Engineer: The target is the immunity protein Imm1 from Chitinophaga: MKLSVDSWIENRNYSNDKDIKESDEAVTALQTLNGKNVTQLIVGDINGFMLIGGGPELFVVTQVVGEDKVFFNLINPGCVSDEEEITLVTGGQAGGFPKKKCVPLALAEQALTYYVKHGDRSPSLKWEE

The starting nanobody, numbered sequentially along its chain, is: QVQLQESGGGLVQAGGSLRLSCAASGSDVSTYGMGWYRQAPGKQREFVAISDDELNSYAGSVKGRFTISRDNAKNTVYLQMNSLEPEDTAVYYCNVQNQDDEYWGQGTQVTVSA

This is the structural model for those sequences.
Amino acid sequence: MKLSVDSWIENRNYSNDKDIKESDEAVTALQTLNGKNVTQLIVGDINGFMLIGGGPELFVVTQVVGEDKVFFNLINPGCVSDEEEITLVTGGQAGGFPKKKCVPLALAEQALTYYVKHGDRSPSLKWEE
Amino acid sequence: QVQLQESGGGLVQAGGSLRLSCAASGSDVSTYGMGWYRQAPGKQREFVAISDDELNSYAGSVKGRFTISRDNAKNTVYLQMNSLEPEDTAVYYCNVQNQDDEYWGQGTQVTVSA
């Protein structure tokens, strides 16, 4: 499974790419996202990928599935507001994200660990298409 | 439909321990994610811990002090809270969820005195 993490110097991305076998490698890389120059992790293979953006405290987690690019976003069950947005830096770009899609590190780690092991969304977490 | 009942809250001195329980009824929840959230006065509800079939995860503020466990035969999740601090004072809510469903308990009060 391939892991990619961005690294921005000014306007240029110097991505750090490697092949991984264990979920611990992906989780260690996720912990380096700082919302500044390291802002996006992608993990996947020929069947699809998981994209995690933001940091250091809040993240957006998206699974992209199949040729048709079906998108599933991890939902933060501790958030009750549908109307508020949080600014996160993903792929080196600031964007507004619904607060309900901004999850803490521990939930992002849970989703990422399951994805590396099984190639799918964790069934124990809440997702929205 | 699932109903959740938390128990085990109370008043404890700093450095003490409590064990919270959350019993689920109505359906088997062994395949669900089961976890704990808490809300202190004047703050937003925050994540504490989650357990599924493969992994337990914790908020950084409780890691090493709190342990989540589950007993699928009793349809119950537990939170063992050690080395309690006044900042742990909150209402603790049980959460049970999967992709489609989301259930919450009514909460149990934990108060940690100095």

Analyst: The structures are computed models, so every effect on binding is a prediction, not a measurement.

Engineer: The first trial pairs Gly33→Asp in the binder's CDR1 with Tyr58→Arg in CDR2. The old residues only graze target Ser124 and Ala106, respectively. What happens?

Analyst: The pair is expected to hurt badly, and the starting design remains the reference, our best so far. The model cannot place the variant confidently. Aspartate may not fit where glycine does, but either substitution could be responsible.

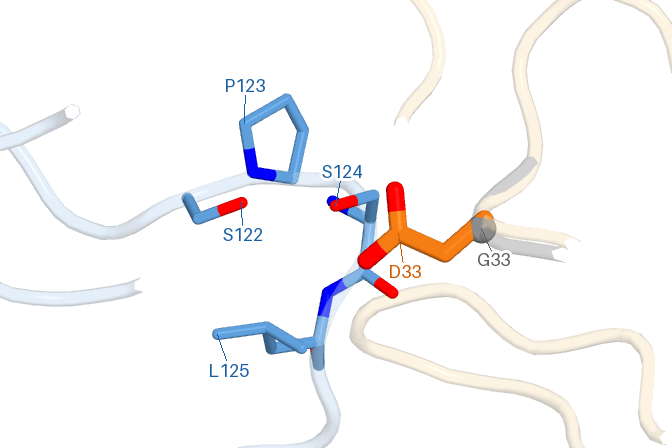
Gly33→Asp, overlaid on the earlier pose near target Ser122 to Leu125, with the old side chain gray, the new one orange and the target blue. Each close-up shows one of several predicted models, with close polar atoms joined by dashes; the text goes by what most predictions agree on, which may be fewer bonds.

Engineer: What about Asp100→Pro in CDR3? The aspartate has no lasting contact with the target.

Analyst: Predicted affinity is higher, so this becomes the reference. Proline makes no steady contact either, but may stiffen the loop. Elsewhere, binder Gly33 gains a backbone hydrogen bond to target Ser124 as binder Asp52 loses its bond there. Binder Glu54 forms a salt bridge with target Lys117.

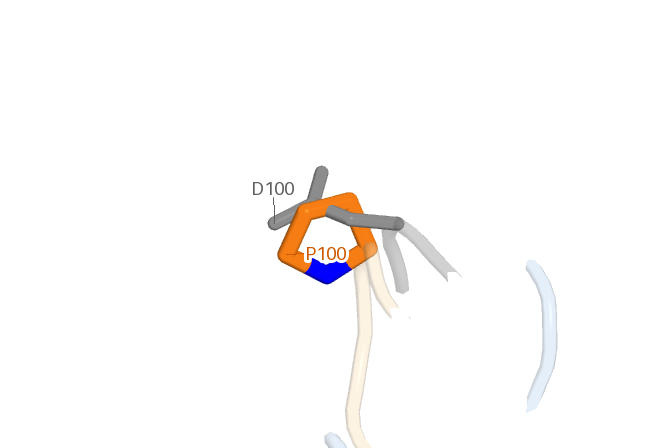
Asp100→Pro, with no target residue close enough to draw.

Engineer: Take Glu54→Gln in CDR2 with Gln97→Tyr in CDR3. Glu54 has that salt bridge and a hydrogen bond to target His118, while Gln97 lies against target Ser124, Leu125 and Lys126.

Analyst: This comes out behind in the prediction and is dropped. Tyr97 adds packing against target Pro123, but Gln54 has no steady partner, and binder Gln99 loses target Trp127. The missing charge or the bulky ring could explain it.

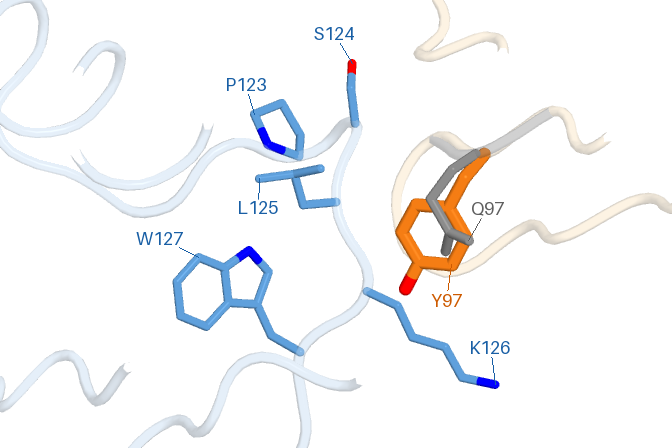
Gln97→Tyr beside target Pro123 to Trp127.

Engineer: And Tyr32→Asp in CDR1 with Ser57→Thr in CDR2? Tyr32 brushes target Ser124. Ser57 rests on target Ala106 and hydrogen-bonds to Gln110.

Analyst: The variant is much less likely to bind, by the model, so neither is kept. Asp32 still brushes the target, while Thr57 keeps serine's contacts and adds a bond to target Ala106's backbone. The contacts don't explain the loss.

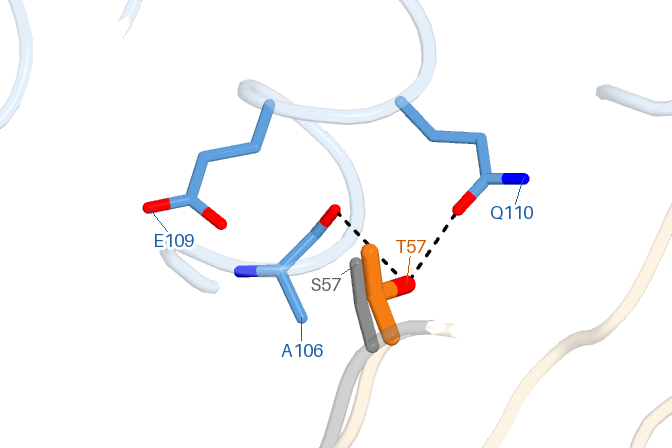
Ser57→Thr near target Ala106, Glu109 and Gln110.

Engineer: How does Gln99→Arg fare in CDR3? Glutamine packs against target Pro123 and Trp127 and hydrogen-bonds to their backbones.

Analyst: The modelled interface deteriorates, and the reference stands. Arginine keeps target Pro123 but trades Trp127 for a bond to Arg121's backbone. That brings positive charges together, which probably costs something.

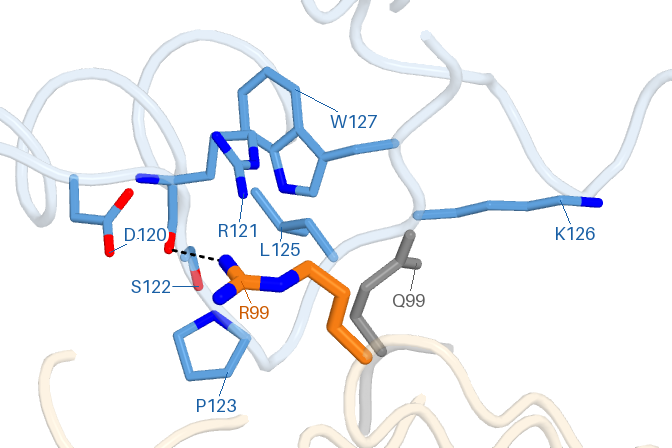
Gln99→Arg alongside target Asp120 to Pro123 and Leu125 to Trp127.

Engineer: Consider Thr31→Asn in CDR1 with Asp52→Leu in CDR2. Both old residues lightly touch target Ser124, and Asp52 also skims Gln110 and Ser122.

Analyst: Predicted affinity is far lower, and both are discarded. No reliable pose emerges. Leucine may suit those polar neighbours poorly, though its effect can't be separated from asparagine's.

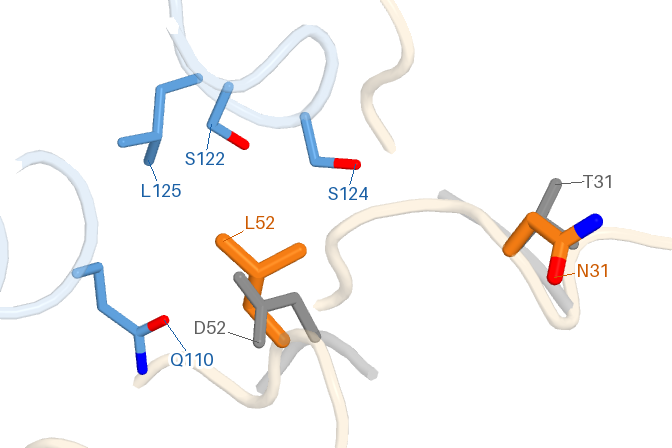
Asp52→Leu and Thr31→Asn around target Gln110, Ser122, Ser124 and Leu125.

Engineer: What does Leu55→Ile do in CDR2? Leucine leans on target Gln110 and bonds to it through its own backbone.

Analyst: It is expected to hurt, so leucine stays. Isoleucine holds target Gln110 and reaches Thr113 and Lys117, and binder Asp52 gains hydrogen bonds. However, Glu54's salt bridge goes, and binder Phe47 and Ile50 lose packing on target Pro104 and Leu107, respectively. Branching nearer the backbone may shift the loop.

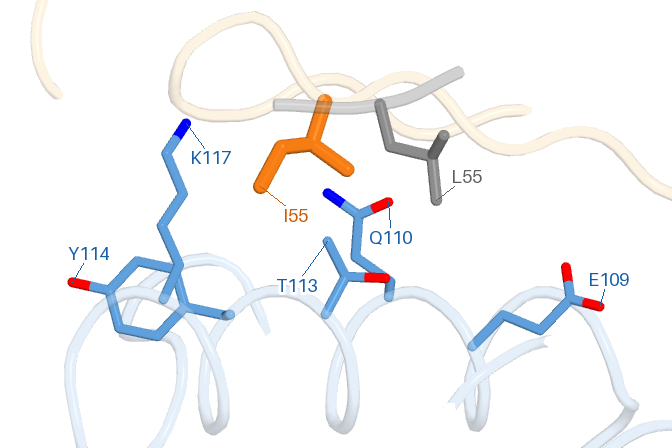
Leu55→Ile near target Glu109, Gln110, Thr113, Tyr114 and Lys117.

Engineer: What about Ser57→Asn, replacing the serine that contacts target Ala106 and Gln110?

Analyst: It comes out ahead in the prediction and joins Pro100 in the reference. Asparagine still rests on target Ala106, now bonds to its backbone, and swaps Gln110 for Glu109. The longer amide seems well suited to bridging these points on the helix.

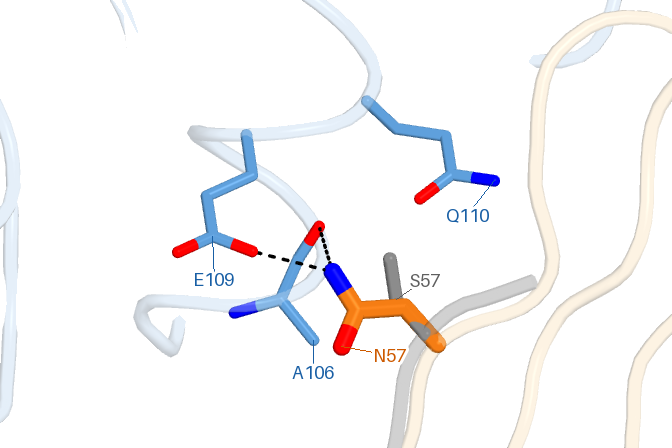
Ser57→Asn beside target Ala106, Glu109 and Gln110.

Engineer: Now Gly33→Glu with Asn57→Lys. Gly33's backbone bonds to target Ser124, and Asn57 bridges target Ala106 and Glu109.

Analyst: By the model, binding is far less likely, so the reference holds. The pose is too uncertain to read contacts. Both variants with an acid at position 33 fare this way, suggesting little room there, but each carries another substitution.

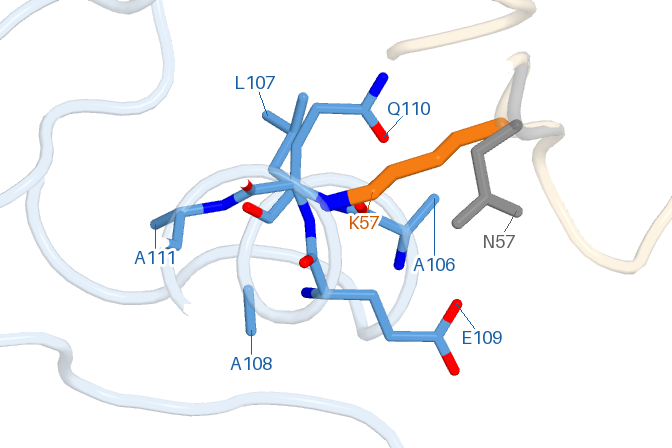
Asn57→Lys, overlaid on the earlier pose beside target Ala106 to Ala111.

Engineer: How does Leu55→Ile behave with Asn57 present? Here leucine sits against target Gln110 and Thr113, with its backbone bond to Gln110.

Analyst: The modelled interface deteriorates sharply, and leucine is retained. Isoleucine keeps those contacts and adds target Tyr114. Yet binder Asp52 moves from target Gln110 to Ser124, and binder Glu54 comes off target Lys117. Again, isoleucine appears to disturb its neighbours.

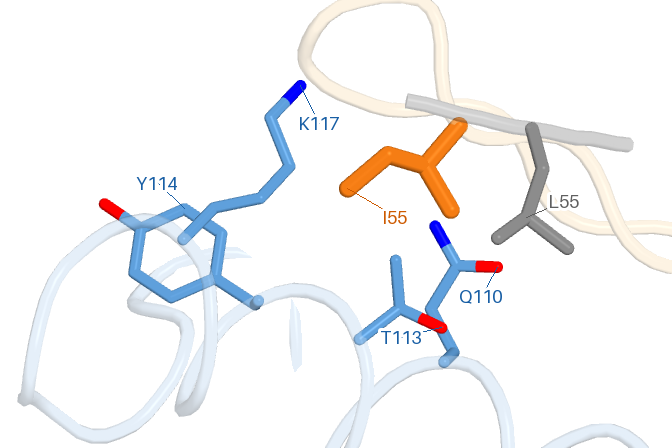
Leu55→Ile near target Gln110, Thr113, Tyr114 and Lys117.

Engineer: And Gln99→Arg on this reference? Glutamine packs against target Pro123 and bonds to the backbones of Pro123 and Trp127.

Analyst: It falls far behind in the prediction and isn't adopted. Arginine touches target Trp127 without bonding to its backbone, and binder Gln97 loses target Leu125. Arginine also approaches target Arg121 again with no salt bridge, so uncompensated repulsion is a plausible cause.

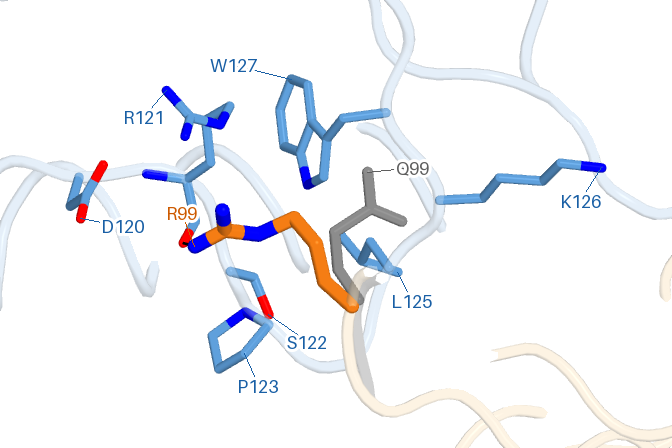
Gln99→Arg among target Asp120 to Pro123 and Leu125 to Trp127.

Engineer: Suppose Gln99→Arg comes with Pro100→Asp. Gln99 has those same contacts, and Pro100 has no steady ones.

Analyst: Together they are expected to help, and both enter the reference. Arg99 remains near target Arg121, but now forms a salt bridge with Asp120 and pairs its backbone with those of Pro123, Leu125 and Trp127. The backbones of binder Thr31 and Gly33 bond to target Ser124. Asp100 only grazes target Lys126, yet it is all that differs from the previous trial. Removing proline probably lets the loop settle where arginine works, and the added negative charge may contribute.

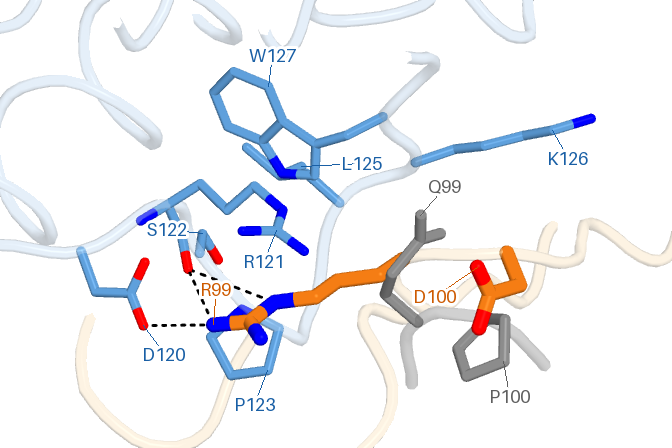
Gln99→Arg and Pro100→Asp by target Asp120 to Pro123 and Leu125 to Trp127.

Engineer: What about Tyr58→Ser with Gln97→Trp? Tyr58 just touches target Ala106. Gln97 lies against target Leu125 and bonds to Lys126's backbone.

Analyst: Predicted affinity is much lower, so both are dropped. Ser58's contact remains marginal. Trp97 packs against target Pro77, Leu125 and Lys126 but lacks glutamine's bond. Binder Thr31 and Gly33 lose their backbone bonds to target Ser124, as does binder Asn98 to target Lys126. The large ring may pry this stretch apart, though Ser58 could share the blame.

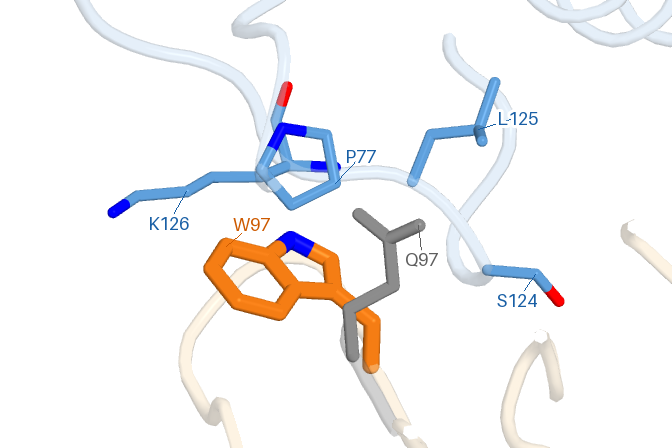
Gln97→Trp near target Pro77, Ser124, Leu125 and Lys126.

Engineer: And Glu54→Asn alone? Glutamate rests against target His118 and hydrogen-bonds to it.

Analyst: It is expected to hurt considerably, and glutamate stays. Asparagine finds no steady contact, and binder Asn57 switches from target Glu109 to Gln110. Since the equally long glutamine also lost contact at position 54, charge probably matters, beyond reach alone.

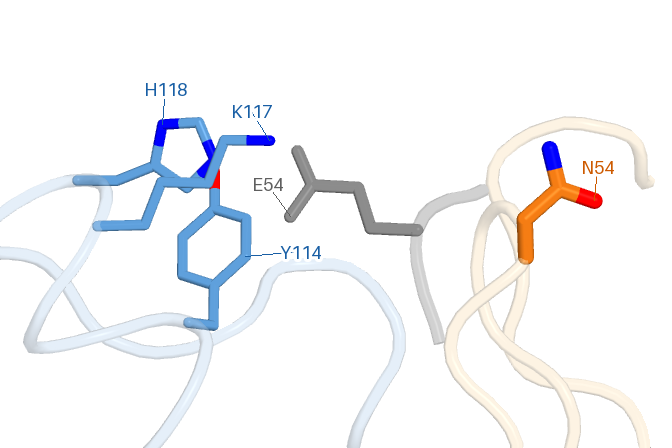
Glu54→Asn near target Tyr114, Lys117 and His118.

Engineer: Take Leu55→Ile with Asn57→Ala. Leu55 contacts target Gln110 and Thr113, while Asn57 bonds to target Ala106 and Glu109.

Analyst: The modelled interface deteriorates greatly, leaving the reference unchanged. Isoleucine preserves leucine's contacts, but alanine can only pack against target Ala106, without asparagine's bonds. Binder Glu54 also loses packing on target His118. Both substitutions may contribute, given isoleucine's earlier results.

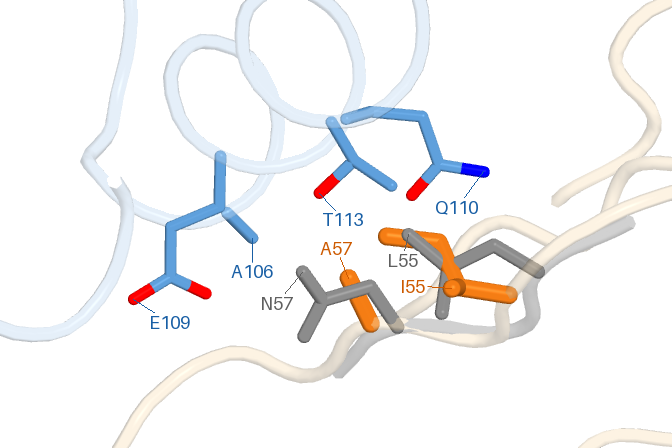
Leu55→Ile and Asn57→Ala beside target Ala106, Glu109, Gln110 and Thr113.

Engineer: Which design is best overall?

Analyst: The one carrying Ser57→Asn and Gln99→Arg, with position 100 back at aspartate. Its modelled interface is confident, and its predicted affinity is far above the start's: QVQLQESGGGLVQAGGSLRLSCAASGSDVSTYGMGWYRQAPGKQREFVAISDDELNNYAGSVKGRFTISRDNAKNTVYLQMNSLEPEDTAVYYCNVQNRDDEYWGQGTQVTVSA

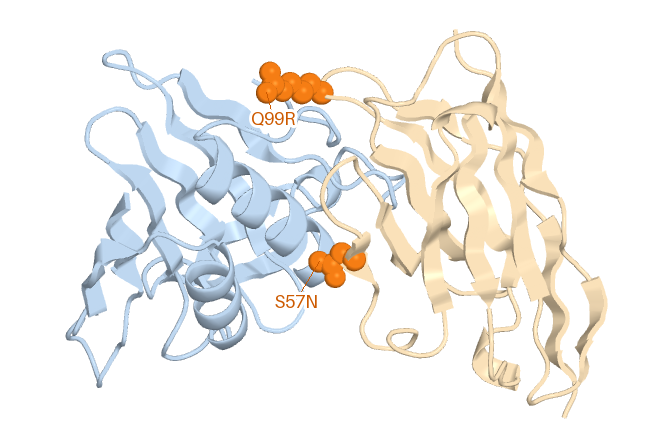
The final complex, with the target pale blue, the binder pale orange and side chains that differ from the start as orange spheres.

Engineer: So what does this target want from a binder?

Analyst: Along the target helix from Ala106 to His118, the predictions favor an acidic glutamate at binder position 54, leucine at 55 and a hydrogen-bonding asparagine at 57, with polar Asp52 facing target Gln110. Along the target loop from Asp120 to Trp127, they favor backbone bonds from binder Thr31, Gly33, Asn98 and Arg99, supported by Gln97's amide. Arginine at 99 is favored only with Asp100, where it reaches target Asp120.

Other contacts go untested. Binder Tyr37 and Trp104 cover target Pro77, binder Phe47 and Ile50 cover target Leu107, and binder Glu102 pairs with target Lys126.

The predictions argue against isoleucine at binder position 55, a neutral amide at 54, and Arg99 beside Pro100. Acids at 33, leucine at 52 and aromatics at 97 also look risky, though they appear only in paired substitutions.